# Side-chain swaps in a minibinder against a bacterial rhodanese domain-containing protein

Target, the rhodanese domain-containing protein: MNRSYKGDVTPAECWSALDSDEPAFLVDVRTTAEWNFVGFPLTPAGRAQPLFAEWQTYPSMSVDGSFAARVAEAITAAGGSPASPVYFLCRSGARSMSSAAALTDLGFENCFNILDGFEGPPDEEGHRGQIAGWKATGLPWRQK

Starting minibinder, 74 residues: NLEEDRKAFFLAAAKIGFKEDYFKGDPKDDEKVRAKAQELIDKAKKILRENGINYEPSDETKELFFNALKVLLQ

This is the structural model for those sequences.
């Protein structure tokens, strides 16, 4: 099966790429409610700020037809290009695969899905953020 | 107005769902997802009542929320 985006990375691999001299971009494609009520990732000090763009809009969960164009415009405004590495983050990996594919279809060459997303799967007690993902990896994030 | 109340309902349900870890479990288990959806609906209605808003979601709104919950479980 053809991969419709460049590849999958772990949160740690994403962090290393963001914390390099070559500009790279983190795009959080979760809903606004998730940003407000779960929390949001931070990027390394002195690097590009995270970009926030909903792939699906709550409560309809409709896919945003303008998603790829808006993200591409935001990356370009921030000094990026179609060659820039772009890392997509969602809750647990599904929306970010679709998002990476959408930007790839628009001509971006280095779109990556971040495995396990921000929160990953729930643990035995039903809590996310403990087993896998951005939070479980210990990467910086904030809660409102 | 009814549209503002509906938006407040969805926001309350999302807030409770995320803060109390409701968005877990098998999205294909329709009976459990519907029970979870109903519990969140009841809690959201209670929050609205405590803020002076008596809102009763329509069957259509409840079904929309049920479908949203199935997506949020993934």
């Amino acid at each position: 099966m053809n991969r419709s985006y460049k590849g999958d990375v772990t949160p740690a691999e994403c962090w290393s790429a963001l914390d390099s001299d070559e500009p790279a971009f983190l795009v959080d494609v979760r809903t606004t409610a998730e940003w407000n009520f779960v929390g949001f990732p931070l990027t390394p000090a002195g690097r590009a700020q995270p970009l926030f763009a909903e792939w699906q809009t709550y409560p309809s969960m409709s896919v945003d037809g303008s998603f790829a164009a808006r993200v591409a415009e935001a990356i370009t405004a921030a000094g990026g290009s179609p060659a820039s590495p772009v890392y997509f983050l969602c809750r647990s990996g599904a929306r970010s695969m679709s998002s990476a594919a959408a930007l790839t279809d628009l001509g971006f060459e280095n779109c990556f899905n971040i495995l396990d997303g921000f929160e990953g799967p729930p643990d035995e007690e039903g809590h996310r953020g403990q087993i896998a993902g951005w939070k479980a990896t210990g990467l910086p994030w904030r809660q409102k | 107005n009814l549209e503002e109340d509906r938006k407040a309902f969805f926001l309350a349900a999302a807030k409770i769902g995320f803060k109390e870890d409701y968005f877990k479990g098998d999205p294909k288990d329709d009976e459990k997802v519907r029970a979870k959806a109903q519990e969140l609906i009841d809690k959201a209605k209670k929050i609205l009542r405590e803020n002076g808003i008596n809102y009763e979601p329509s069957d259509e709104t409840k079904e929309l929320f049920f479908n949203a919950l199935k997506v949020l479980l993934q």

The site centres on target Tyr58, Pro59 and Met61, covered by binder Phe10 and Ala14 (helix 1) and Leu64, Ala68, Val71 and Leu72 (helix 3). Helix 1 also lies against target Ala33, Glu34, Phe37 and Val38. A binder loop and the binder's C-terminus reach a polar edge that includes target Arg91, Ser92, Gly126 and Arg128.

All structures and binding effects here are computed, not measured. Each variant is compared with the parent sequence, the best design up to that point.

## 1. p.Leu64Tyr

Binder Leu64 in helix 3 rests on target Pro59. With p.Leu64Tyr, the modelled complex seems much more loosely bound. No reliable pose emerges; the phenol ring may be too bulky for the space beside the rigid proline.

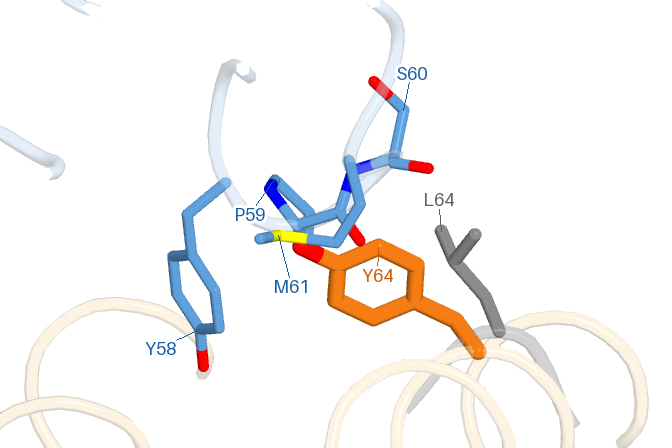
The p.Leu64Tyr swap overlaid on the parent pose, with the old side chain gray, the new one orange, and target Tyr58, Pro59, Ser60 and Met61 blue. Here and below, any dashes link polar atoms that lie close in one sampled model; some don't hold up in repeat predictions, and the text doesn't count them.

## 2. p.Ala14Leu + p.Leu72Trp

Binder Ala14 and Leu72 both touch target Tyr58; Leu72 also meets target Met61 and makes a backbone hydrogen bond to target Arg91. The pair is predicted to weaken the interaction. The binder's placement becomes uncertain, and either enlargement could crowd the tyrosine.

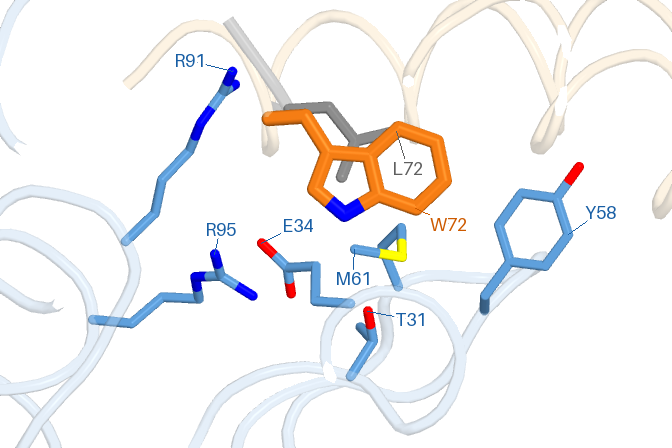
The p.Leu72Trp swap near target Tyr58, Met61 and Arg91.

## 3. p.Phe10Asp

Binder Phe10 covers target Tyr58 and Pro59, with a backbone hydrogen bond to the former. The variant's predicted grip is looser than before, and its contacts are unresolved. A short, charged side chain probably covers these rings poorly and is costly to pull from water.

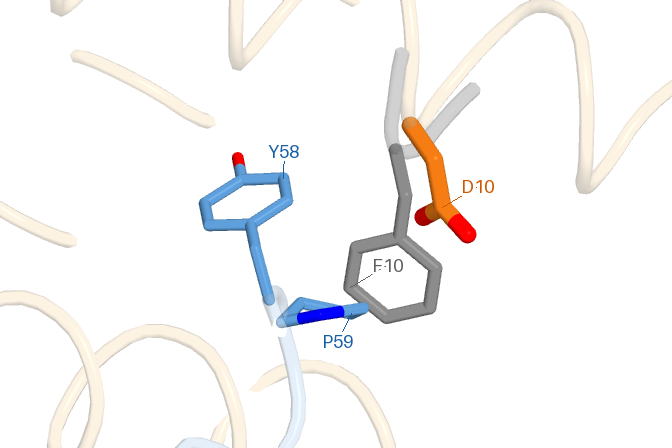
The p.Phe10Asp swap beside target Tyr58 and Pro59.

## 4. p.Lys15Leu + p.Gln74His

Binder Lys15 lies against target Phe37, while the terminal Gln74 makes a backbone hydrogen bond to target Ser92. This variant is expected to bind far worse. It has no dependable pose, and the loss cannot be assigned to either swap.

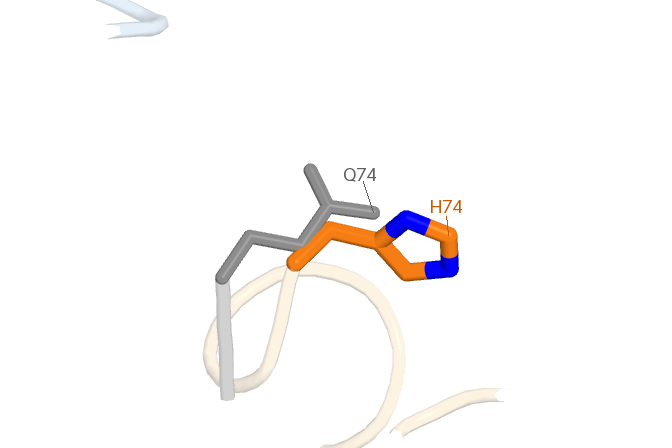
The p.Gln74His swap overlaid on the parent pose, with no target residue close enough to draw.

## 5. p.Lys15Trp

Binder Lys15, the helix 1 neighbour of target Phe37, now changes alone. The computed effect is that binding gets weaker. No clear pose results; lysine's slender, flexible chain may fit along the ring more easily than a rigid indole.

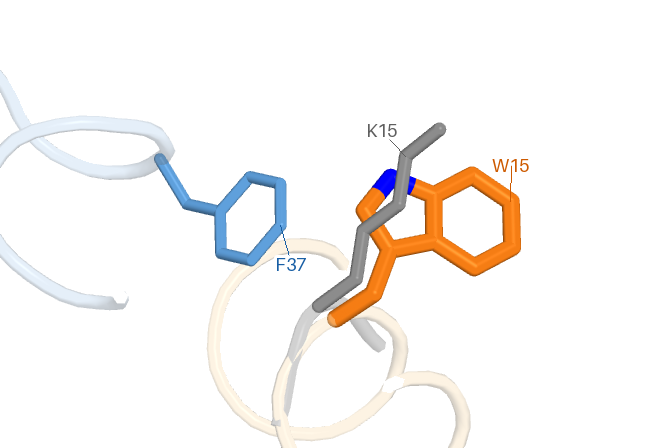
The p.Lys15Trp swap beside target Phe37.

## 6. p.Tyr22Ser

Binder Tyr22 sits in the loop without a lasting target contact. With p.Tyr22Ser, predicted binding improves, and the variant becomes the parent sequence. Ser22 grazes target Gly126, while hydrogen bonds from binder Phe23 to target Arg91 and binder Lys24 to target Gly126 disappear. The contacts do not explain the gain, though a smaller residue might let the loop settle.

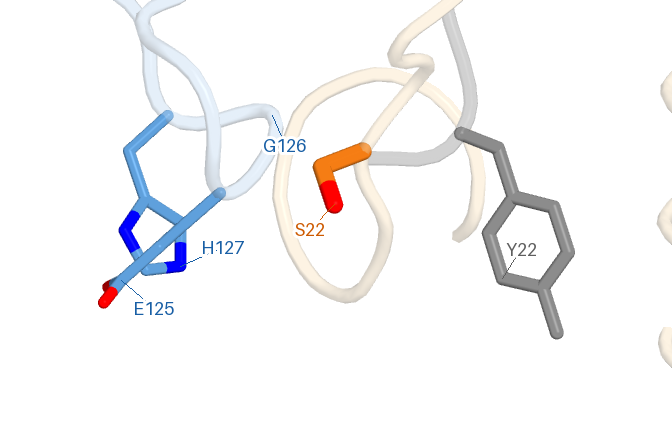
The p.Tyr22Ser swap near target Glu125, Gly126 and His127.

## 7. p.Leu72His

Binder Leu72 nestles against target Tyr58 and Met61, with a backbone hydrogen bond to target Arg91. With p.Leu72His, the modelled complex seems far more loosely bound. New contacts cannot be trusted, but a polar imidazole plausibly suits this hydrophobic patch less well than leucine.

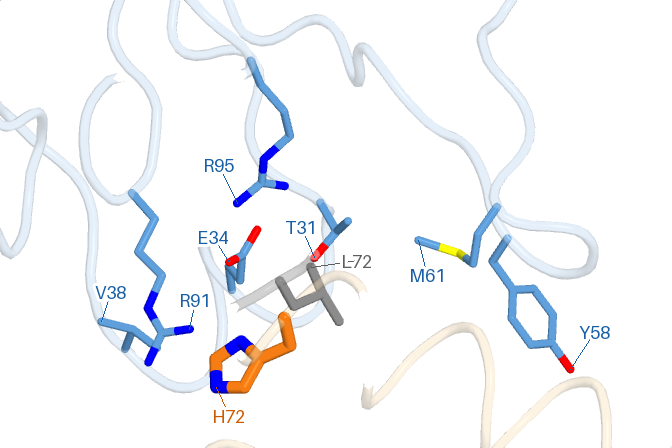
The p.Leu72His swap among target Glu34, Tyr58, Met61 and Arg91.

## 8. p.Phe10Tyr

This swap adds a hydroxyl to binder Phe10, which sits on target Tyr58 and Pro59. It is predicted to weaken the interaction. Tyr10 keeps the same contacts, and binder Lys24 gains a salt bridge to target Glu125, so the contacts leave the loss unexplained. Partly burying the hydroxyl may carry a cost.

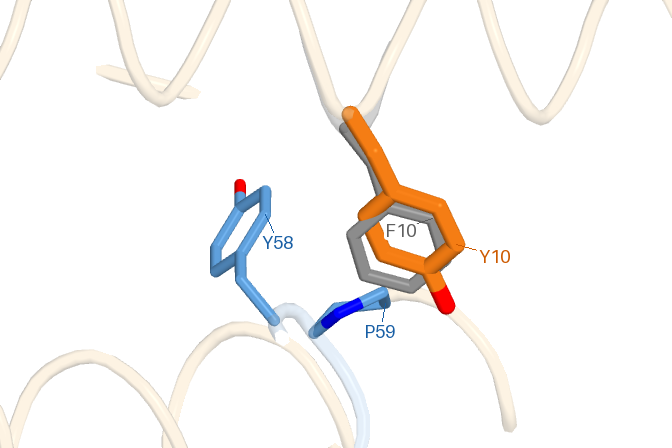
The p.Phe10Tyr swap beside target Tyr58 and Pro59.

## 9. p.Ala14Leu + p.Val71Asp

Binder Ala14 touches target Tyr58, and binder Val71 touches target Met61. The variant's predicted grip is much looser than before, with no reliable pose. Crowding at the tyrosine or a charge against the methionine could be responsible; neither swap is tested alone.

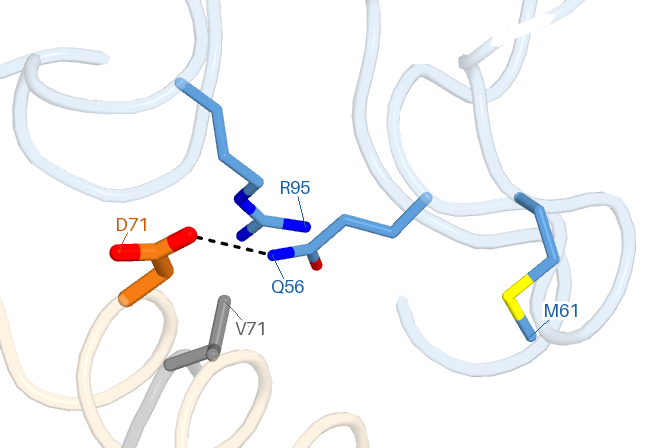
The p.Val71Asp swap near target Gln56, Met61 and Arg95.

## 10. p.Phe10Gly + p.Phe18Ala

In helix 1, binder Phe10 covers target Tyr58 and Pro59, and binder Phe18 covers target Ala33, Glu34 and Val38. The variant is expected to bind far worse. Its placement is uncertain. Removing both rings probably strips away nonpolar packing, and glycine may also destabilize the helix.

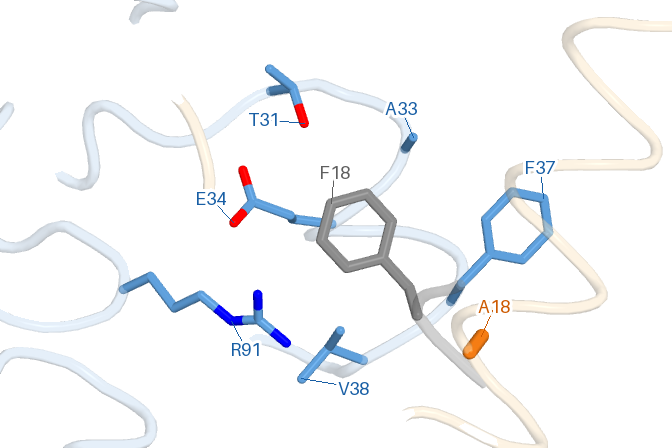
The p.Phe18Ala swap overlaid on the parent pose near target Ala33, Glu34 and Val38.

## 11. p.Phe10Leu + p.Lys24Val

Binder Phe10 meets target Tyr58 and Pro59, while Lys24 in the binder loop rests on target Gly126. The computed effect is that binding gets stronger, and both swaps enter the parent sequence. Leu10 preserves the phenylalanine's contacts, and Val24 touches target Pro122 as well as Gly126. Binder Asp21 now meets target His127 but approaches the like-charged target Glu119. Better nonpolar fit may explain the gain, although neither swap can be credited alone.

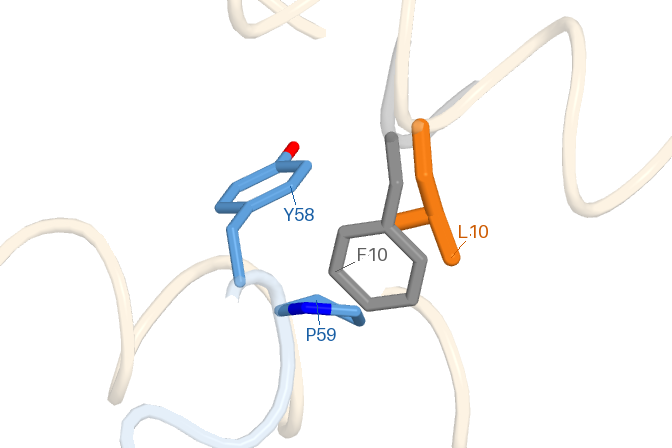
The p.Phe10Leu swap beside target Tyr58 and Pro59.

## 12. p.Ala12Leu

Binder Ala12 in helix 1 has no persistent target contact. With p.Ala12Leu, predicted binding weakens. Leu12 makes none either, so the interface offers no explanation.

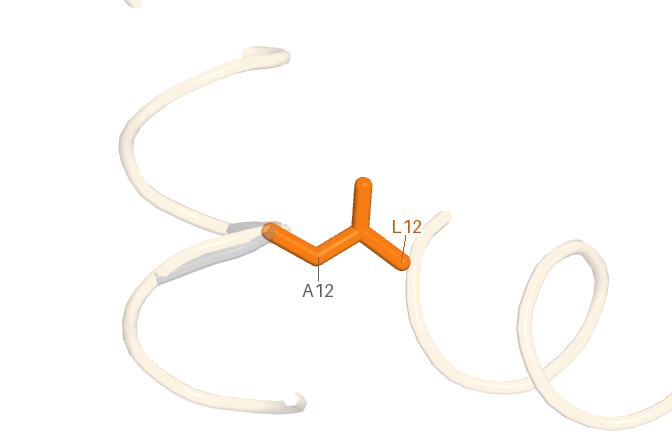
The p.Ala12Leu swap, with no target residue close enough to draw.

## 13. p.Phe18Asp

Binder Phe18 lies across target Ala33, Glu34 and Val38. With p.Phe18Asp, the modelled complex seems much more loosely bound. No dependable pose remains. Aspartate probably forfeits the ring's packing and may also repel the glutamate.

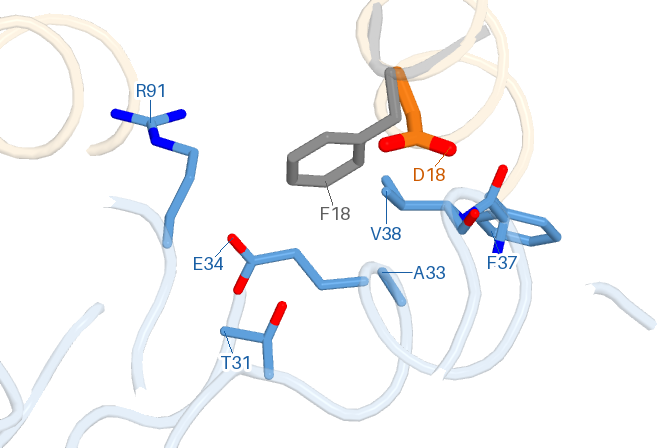
The p.Phe18Asp swap overlaid on the parent pose near target Ala33, Glu34 and Val38.

## 14. p.Gly17Leu

Binder Gly17 in helix 1 does not consistently touch the target. The swap is predicted to strengthen the interaction and joins the parent sequence. Leu17 also lacks a lasting contact, but binder Phe18 reaches target Arg91, and binder Leu73 replaces Phe23 in making a backbone hydrogen bond to target Arg128. Binder Val24 moves from target Pro122 and Gly126 to Glu125. Leucine favors helices more than glycine does, so the benefit may come indirectly from a steadier helix.

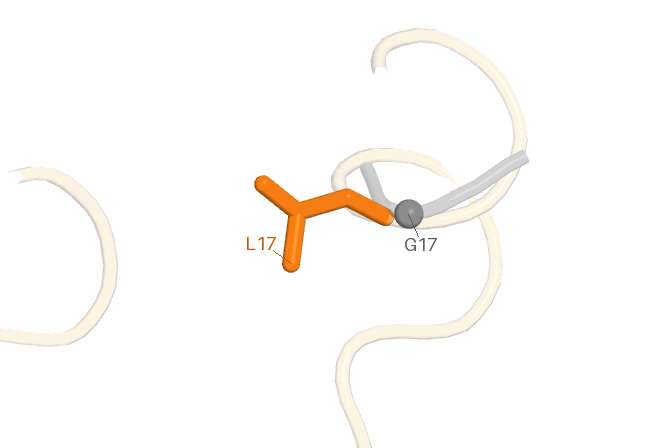
The p.Gly17Leu swap, with no target residue within drawing range.

## 15. p.Leu73Asp + p.Gln74Tyr

Binder Leu73 and Gln74 make backbone hydrogen bonds to target Arg128 and Ser92, respectively. The variant's predicted grip is far looser than before. Asp73 forms a hydrogen bond to target Ser92 and a salt bridge to target Arg95, while Tyr74 finds no stable partner. The pose shifts: helix 1 gains contacts with target Tyr58, but binder Phe18 leaves target Val38 and Arg91, and binder Val24 leaves target Glu125. The new polar bonds apparently fail to offset the disruption.

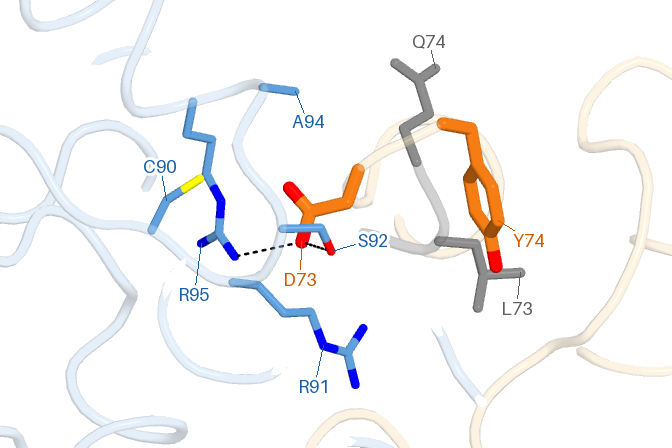
The p.Leu73Asp + p.Gln74Tyr swaps, with the old binder overlaid on the new pose, near target Arg91, Ser92 and Arg95.

## 16. p.Leu11Ile

Binder Leu11 in helix 1 leans on target Phe37. The variant is expected to bind about equally, and the parent sequence stays unchanged. Ile11 only brushes the ring, suggesting that close packing here is not critical.

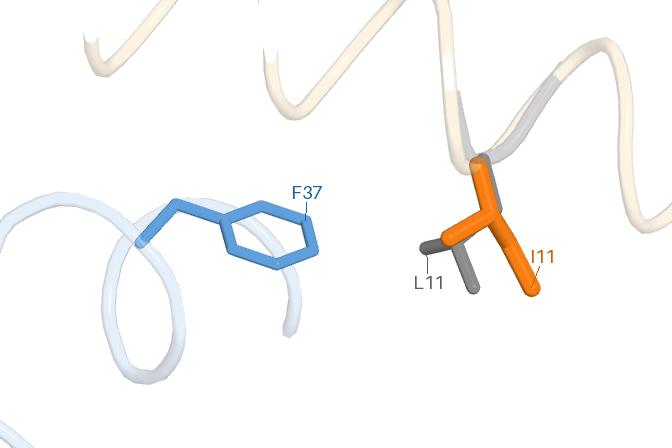
The p.Leu11Ile swap beside target Phe37.

## 17. p.Phe23Asn

Binder Phe23 in the loop lightly contacts target Pro122 and Gly126. The computed effect of p.Phe23Asn is that binding gets weaker. Asn23 settles against target Gly126, but binder Val24 loses target Glu125. The aromatic ring may help hold the loop in shape.

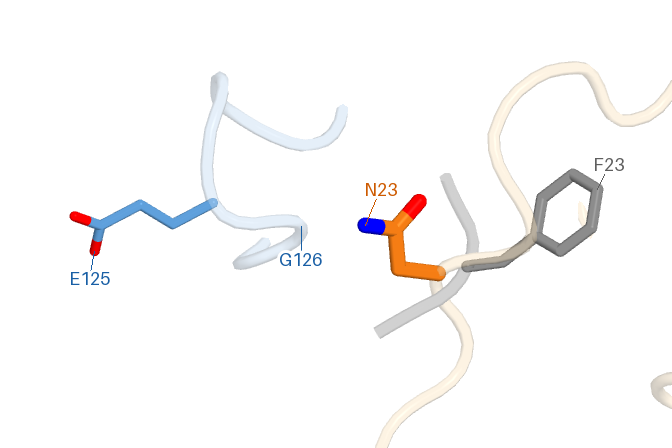
The p.Phe23Asn swap near target Glu125 and Gly126.

## Final design

The best sequence overall: NLEEDRKAFLLAAAKILFKEDSFVGDPKDDEKVRAKAQELIDKAKKILRENGINYEPSDETKELFFNALKVLLQ

It carries p.Phe10Leu + p.Gly17Leu + p.Tyr22Ser + p.Lys24Val and is predicted to bind far better than the starting design. In its interface, modelled with moderate confidence, binder Asp21 forms salt bridges with target Arg91 and Arg128, and binder Phe65 joins the cluster around target Tyr58.

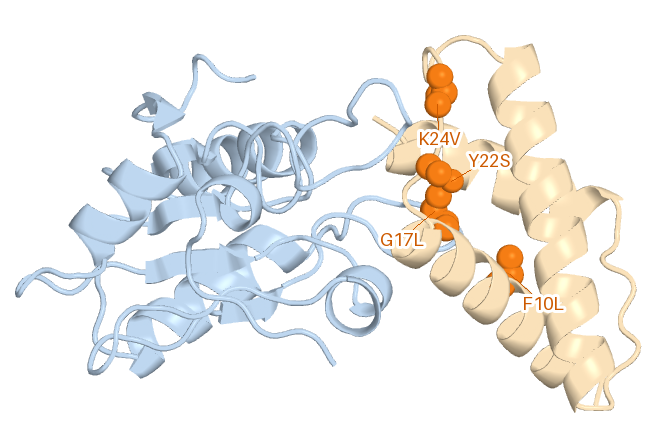
The final complex, with the target pale blue, the binder pale orange and the changed side chains as orange spheres.

## What the target wants from a binder

The predictions favor closely fitted nonpolar side chains over target Tyr58, Pro59 and Met61: leucine at binder positions 64 and 72, and leucine or phenylalanine at 10. Binder Ala14 and Val71 appear worth keeping, although they change only in paired swaps. Against the target helix, the favored binder residues are Phe18, Lys15 and either leucine or isoleucine at 11.

Outside this core, the predictions favor a helix-forming leucine at binder position 17, a small serine at 22 and phenylalanine at 23; Val24 is supported only together with Leu10. They disfavor charged or polar groups at binder positions 10, 18 and 72, added bulk at 12, 15 and 64, and the tested pairs that alter the C-terminus, whose backbone bonds to the target's polar edge.